Q: The target is the nucleotidyl transferase AbiEii toxin of a Type IV TA system, from Bacteroidota.

Target sequence: MRIYKNTVSDLLWETLKELMTFEVLDSFRLVGGTSLSLLLGHRMSIDIDLFTDAEYGTIDFEEIDAIFLASFPCVEMGGGGNNSMGKTYFIGENQENLVKVDLFYTDPFVYPIIKFEGVRLSQLEEITAMKLEVVGHGGRKKDFWDLHELLNYYSISEMIDFYELRYPYSHSRTTLIKKLSDFNGADSDFDPICLHGKYWELIKLDFEEKIANEFN

Starting minibinder: MTLQEAFDNFADNPKKGHTNFSPLLSALEEEGVEIDDLYSLSDDEEEAEQVVKLAKDYEYILDTI

Backbone model:
């Protein structure tokens, strides 16, 4: 397995490794854009998203608060906590050098954890399904960037199969196909820091072409 | 699924329904209504407050992944 550490800051990587040592976080694994950046190497990513499929209400965010405050030089509390879907933290060396860490409940994981250098990672298929859920509700440029990189590995039909396995009662296949060429919400976003030389207009054309080829 | 049906599914079992708000958000989008309009779908204000809160949390999650 190959991990592209050059897609994240040293602070992010060291914070992530420290987070993996806390027993209270054992059910959490890395998801989101940072998980993809570490696996694919295609763009810079700046946040840590750790998700758990533990039964809702069983994670004690007050205990997590205490452990984080004892373990890191600077911790700023974001929104959330008990009785929420999760909690946001800003963790780092000082108030000018922080990484956003999101701890949230999610739907049952379909694929087993991948473990590398002490980090609990999600399989690529699982992250693909999660990105399709994001795009199903209105994607950002970075989401299309991520899915475009995933086209090197999967057809759109395969990606939708992963989605249906993880989210059996959610968007229809027809809805997802429409959303994969609906760029209205994303057009005004900043471009991500791309490491593979891609640009937005080409990504949009490639999605339109790919959809036409696969579903015509 | 209608917006009322999607809301009722969460309201009937909020602990089990809390992690997958996709059907509720999709119904809201189809009807062009806001999450805060969900208060009009329930006779139980505490139940509506919890569903609204968790639906907003889910929107935040989609923005962060």

A: All structures and binding outcomes here are computed predictions, with no experiment behind them.

Q: Is the candidate with binder mutations L62->D and T64->K predicted to bind worse?

A: Yes, far worse. L62 rests against the target's E133, V134 and H137, and T64 against its D102. The candidate has no reliable docking position. Replacing a leucine with a negative charge beside E133 is plausibly costly, but the two mutations cannot be separated.

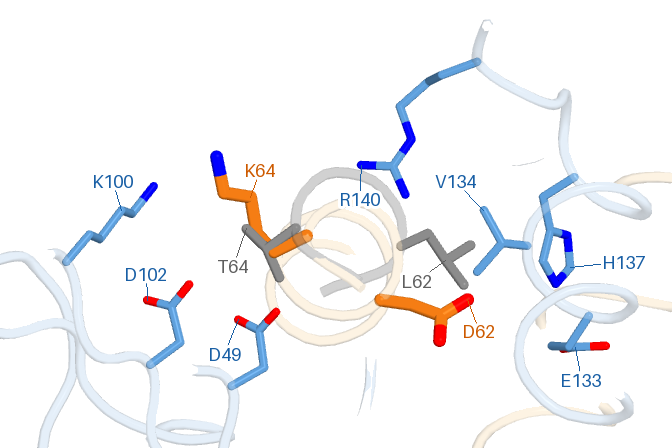
L62->D and T64->K near the target's D102, E133, V134 and H137, with old side chains gray, new ones orange and target residues blue. Only one of the repeated predictions is pictured each time, with dashes for its possible hydrogen bonds; a bond that most other predictions lack is treated as absent in the text.

Q: Would one expect L25->H with S26->V to bind less well than the parent sequence?

A: No, better binding is expected, and this becomes the parent sequence. Both mutations are in helix 2. H25 keeps the leucine's contact with the target's H137, while V26 settles against its S170 and H171, where serine only grazed H137 and H171. Closer packing may help, though neither mutation is tested alone.

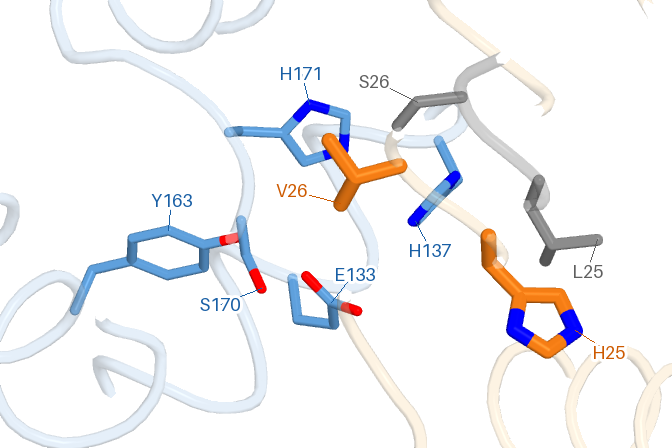
L25->H and S26->V near the target's H137, S170 and H171.

Q: Is P14->K with V26->S predicted to improve on the parent sequence?

A: Yes, an improvement, and both carry forward. K14 in helix 1 lies against the target's Y56, as proline did. The restored serine keeps the contacts with the target's S170 and H171, so valine is not needed for them. Binder loop residue T19 gains hydrogen bonds to the backbone of the target's T106 and D107, perhaps outweighing those lost at binder K53 and I65.

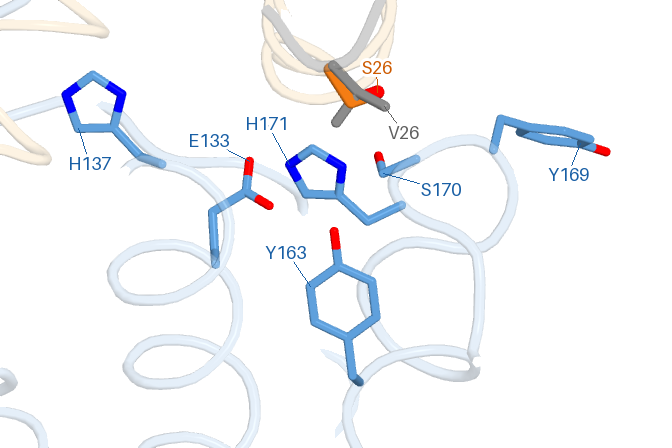
V26->S near the target's S170 and H171.

Q: Do F10->A and K16->H make the modelled binder stick better?

A: No, predicted binding is far worse. Neither helix 1 position engages the target much, before or after, so their contacts do not explain it. F10 may support the binder's own fold, and binder T19 does lose its backbone bond to the target's D107.

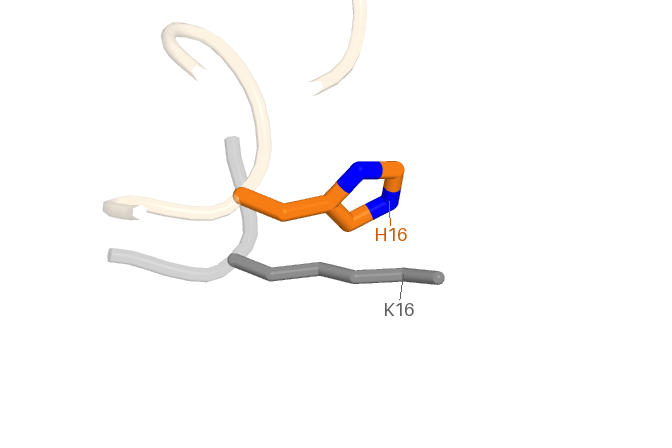
K16->H, with no target residue close enough to draw.

Q: After Y60->D and I65->M, is predicted binding more or less avid?

A: It is predicted to be much less avid. Y60 in helix 4 leans on the target's F104, a contact aspartate loses. At the binder's tail, methionine keeps the target's F51 but trades G32 and D49 for M130 and V134. Losing the aromatic ring is a plausible cause.

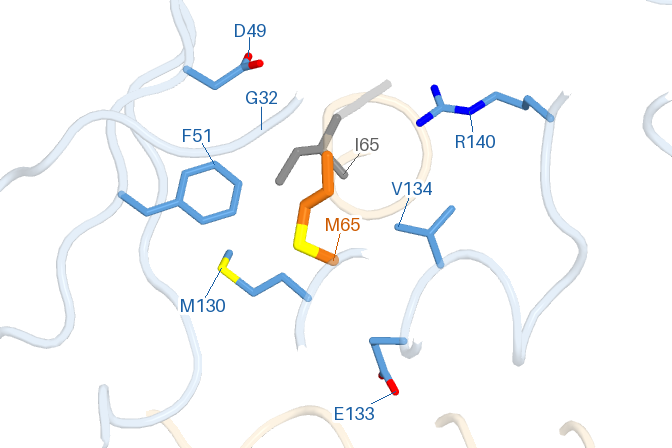
I65->M near the target's G32, D49, F51, M130 and V134.

Q: Is the P23->K, T64->S candidate predicted to bind worse?

A: Yes, far worse. K23 retains proline's contact with the target's Y169, and S64 adds hydrogen bonds to its D49 and D102, where threonine hardly made contact. However, binder T19 and N20 lose contacts with the target's T106 to P108. Proline may help shape the start of helix 2 next to that binder loop.

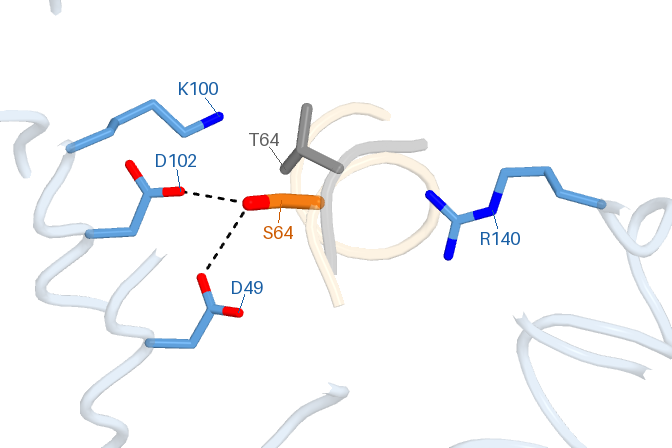
T64->S near the target's D49 and D102.

Q: Is K16->H with G17->L expected to bind less well than the parent sequence?

A: Yes, weaker binding is predicted. Position 16 stays peripheral. Loop residue G17 makes a backbone hydrogen bond with the target's Y56, whereas leucine presses against its Y56 and M85 and bonds through the backbone to D107. The binder shifts and T19 loses its backbone bonds, suggesting that this loop has little room for bulk.

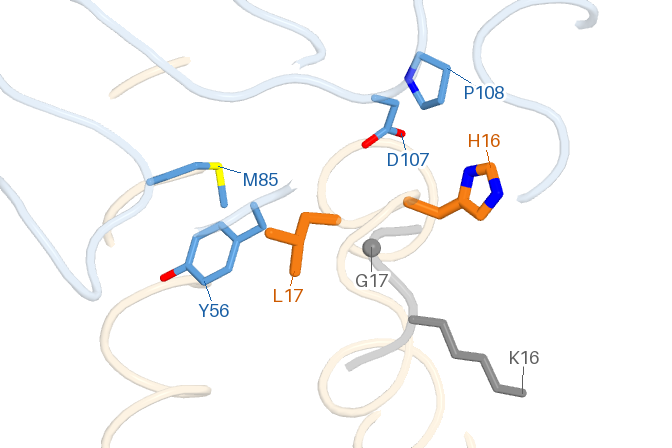
G17->L and K16->H near the target's Y56, M85 and D107, with the old binder laid onto the new pose.

Q: Is G17->L with P23->Q a predicted improvement?

A: No, a step backward. Q23 keeps the contact with the target's Y169 and adds hydrogen bonds to the backbone of its P168 and Y169. Yet L17 makes the same contacts as before, and the binder again shifts and loses T19's bonds, which points toward the shared leucine.

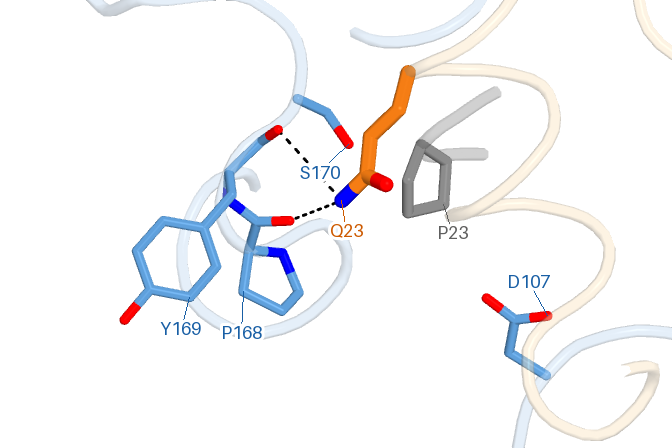
P23->Q near the target's P168, Y169 and S170.

Q: Do P23->A and E30->D strengthen predicted binding?

A: No, they make it far worse. Alanine only brushes the target's Y169, where proline sat snugly. In helix 2, E30 hydrogen-bonds to the target's T175, and aspartate, one carbon shorter, apparently cannot reach. Binder T19's backbone bonds also go.

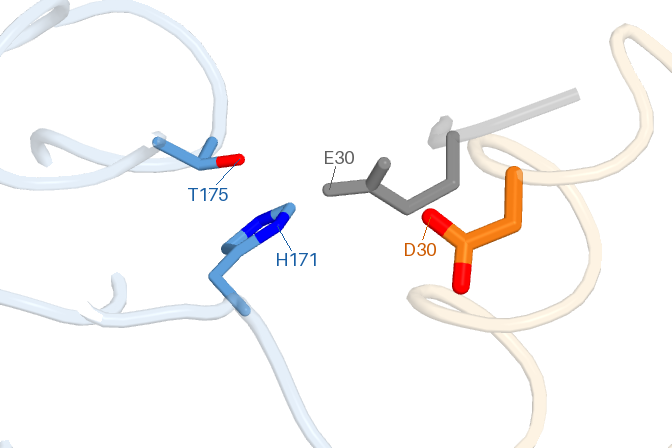
E30->D near the target's H171 and T175.

Q: After E59->T and D63->T, does the modelled binder hold on more or less avidly?

A: Less avidly, the predictions suggest. Both helix 4 acids meet the target's H137, E59 by packing and D63 by a hydrogen bond. The threonines lose both contacts, although the backbone bond from position 63 to the target's R140 survives. Acidic side chains may suit this histidine better.

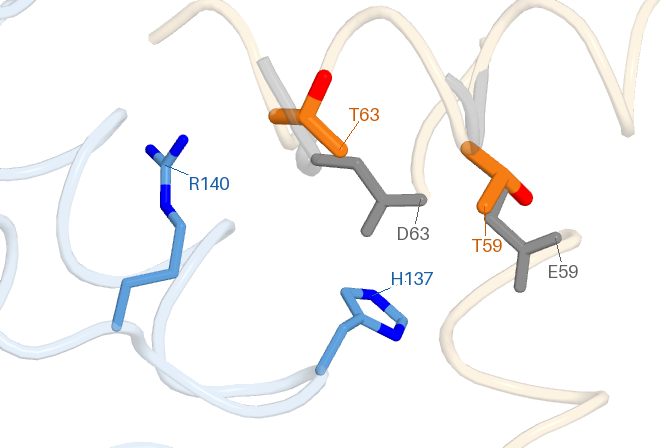
E59->T and D63->T near the target's H137 and R140.

Q: Is S26->L with E30->Y expected to bind worse?

A: Yes, far worse. Leucine contacts the target's S170 and H171 as serine does, but tyrosine loses the bond to its T175. Binder F21 also slips off the target's Y105 and T106, so the added bulk may unsettle helix 2.

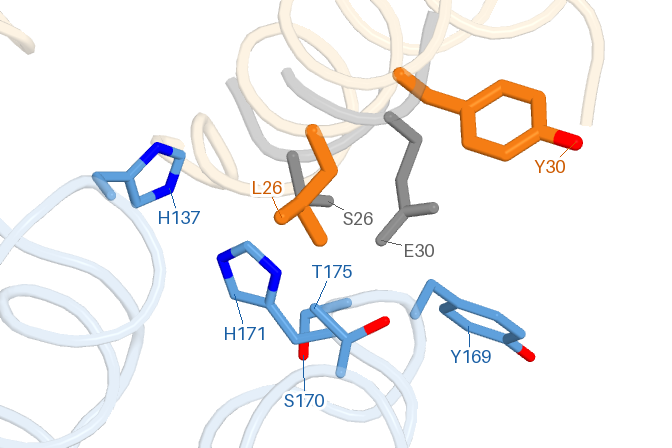
S26->L and E30->Y near the target's S170, H171 and T175.

Q: Would one expect K53->L with Y60->L to bind less well than the parent sequence?

A: Yes, much weaker binding is predicted. K53 in helix 4 hydrogen-bonds to the target's S84, and Y60 rests on its F104. Neither leucine keeps a lasting contact. As aspartate also loses F104, position 60 seems to need the ring's size or shape, beyond simply being hydrophobic.

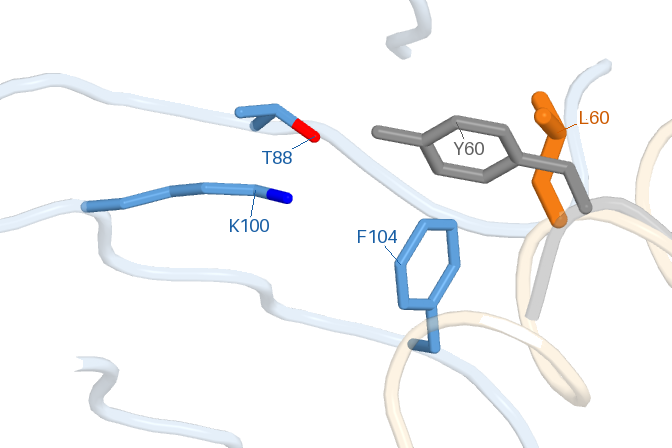
Y60->L near the target's T88, K100 and F104.

Q: Does F21->W with K53->L improve on the parent sequence in the predictions?

A: No, it is a step backward. F21, early in helix 2, nestles against the target's M85, Y105 and T106. The larger tryptophan gives up Y105 and reaches Y56 and D107, while L53 again loses the target's S84. The drop is smaller than in the previous candidate, hinting that Y60->L adds a cost of its own there.

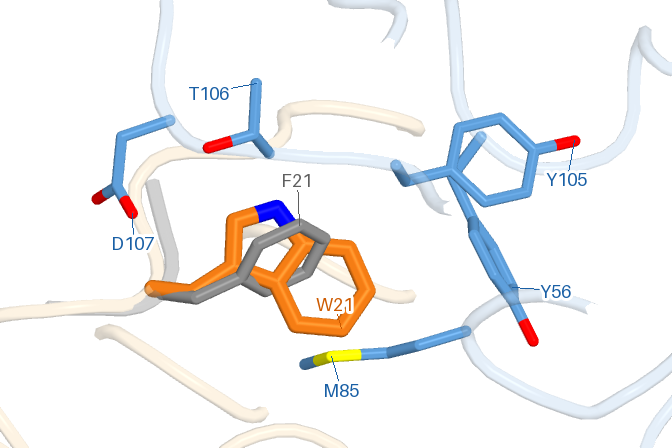
F21->W near the target's Y56, M85, Y105, T106 and D107.

Q: Do D63->Q and I65->A make the modelled binder stick better?

A: No, predicted binding is far worse. Glutamine keeps the backbone bond to the target's R140 but, like threonine, loses the bond to its H137. I65 fills a spot by the target's G32, D49 and F51 that alanine seems too small to occupy.

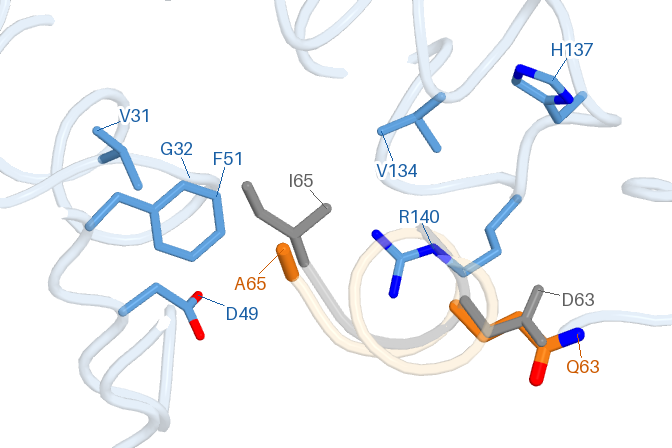
D63->Q and I65->A near the target's G32, D49, F51, H137 and R140.

Q: After F21->D and D57->P, is predicted binding more or less avid?

A: It is predicted to be far less avid, with no dependable bound arrangement. Aspartate puts a charge where F21 meets the target's M85 and Y105. Proline removes D57's hydrogen bond to the backbone of the target's M85 and probably distorts helix 4. Either could be enough.

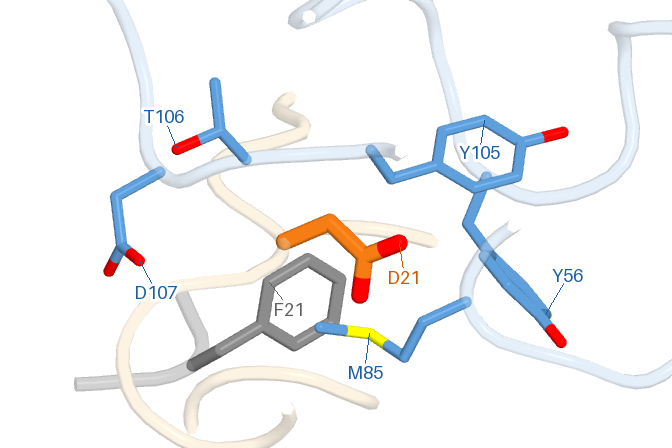
F21->D near the target's M85, Y105 and T106, with the candidate laid onto the parent sequence's pose.

Q: Is the P23->S, D57->M candidate predicted to bind worse?

A: Yes, far worse. Serine still touches the target's Y169. M57 lies against its M85 and F104 but loses aspartate's bond to the M85 backbone, so extra greasy contact may be a poor trade. As with every replacement of P23, binder T19 loses its backbone bond to the target's D107.

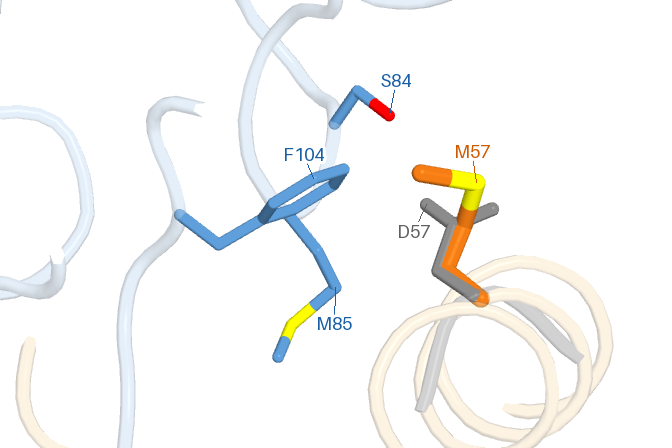
D57->M near the target's M85 and F104.

Q: Is Y58->T with E59->Q expected to bind less well than the parent sequence?

A: Yes, much weaker binding is predicted. Y58 in helix 4 both packs against the target's M85 and hydrogen-bonds to its E133. Threonine is apparently too short for either job, only skimming M85. Q59 also loses glutamate's contact with the target's H137.

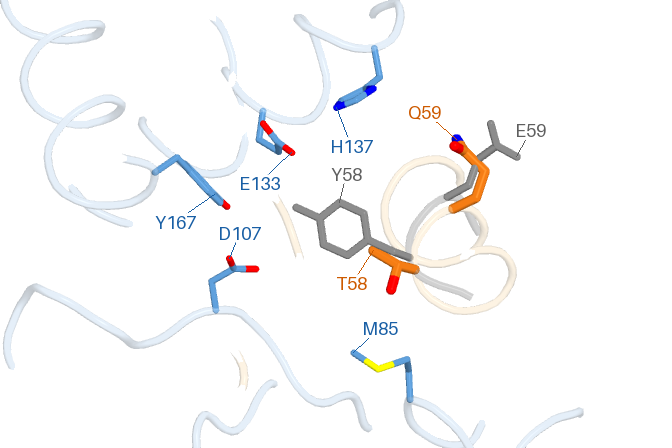
Y58->T and E59->Q near the target's M85, E133 and H137.

Q: Is M1->L with I61->V predicted to be an improvement?

A: No, a step backward. Leucine loses the N-terminal methionine's contact with the target's Y169. I61 in helix 4 sits among the target's F51, M85 and F104, and valine, one methyl smaller, no longer reaches M85. Both losses may contribute.

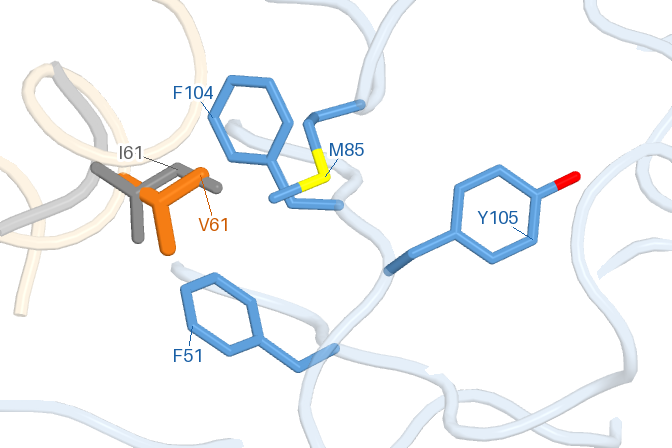
I61->V near the target's F51, M85 and F104.

Q: Which design comes out best overall?

A: The one carrying P14->K and L25->H, with position 26 back at serine. It is predicted to bind far better than the start, with a confidently modelled interface.

Final sequence: MTLQEAFDNFADNKKKGHTNFSPLHSALEEEGVEIDDLYSLSDDEEEAEQVVKLAKDYEYILDTI

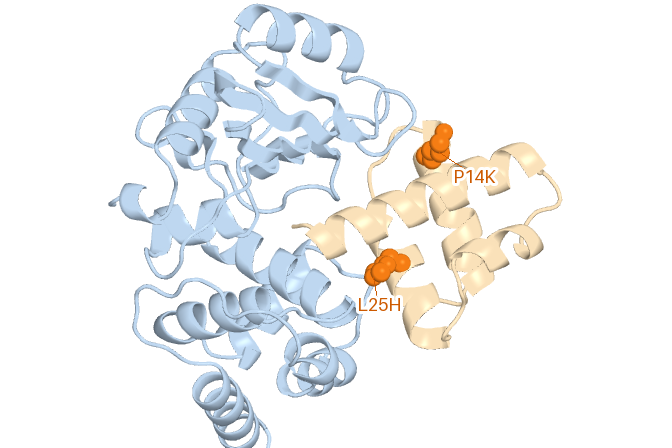
The whole final complex, with the target pale blue, the binder pale orange and side chains that differ from the start as orange spheres.

Q: What does this target want from a binder?

A: Mutations come in pairs, so individual preferences are inferred. The predictions favor well-fitted aromatic and branched side chains, binder F21, Y58, Y60, I61 and I65, over the target's F51, M85, F104 and Y105, with binder L62 against its V134. Around these, they favor polar groups of the right reach: binder K53 to the target's S84, D57 to its M85 backbone, E30 to its T175, and H25, E59 and D63 around its H137.

They also favor keeping binder K14, G17 and P23, with the T19 loop bonded to the backbone of the target's T106 and D107. They disfavor bulk at binder position 17, acids in place of the hydrophobic anchors, proline within helix 4, and smaller side chains at those anchors or at F10. New contacts tend not to pay when they come with the loss of that loop's bonds.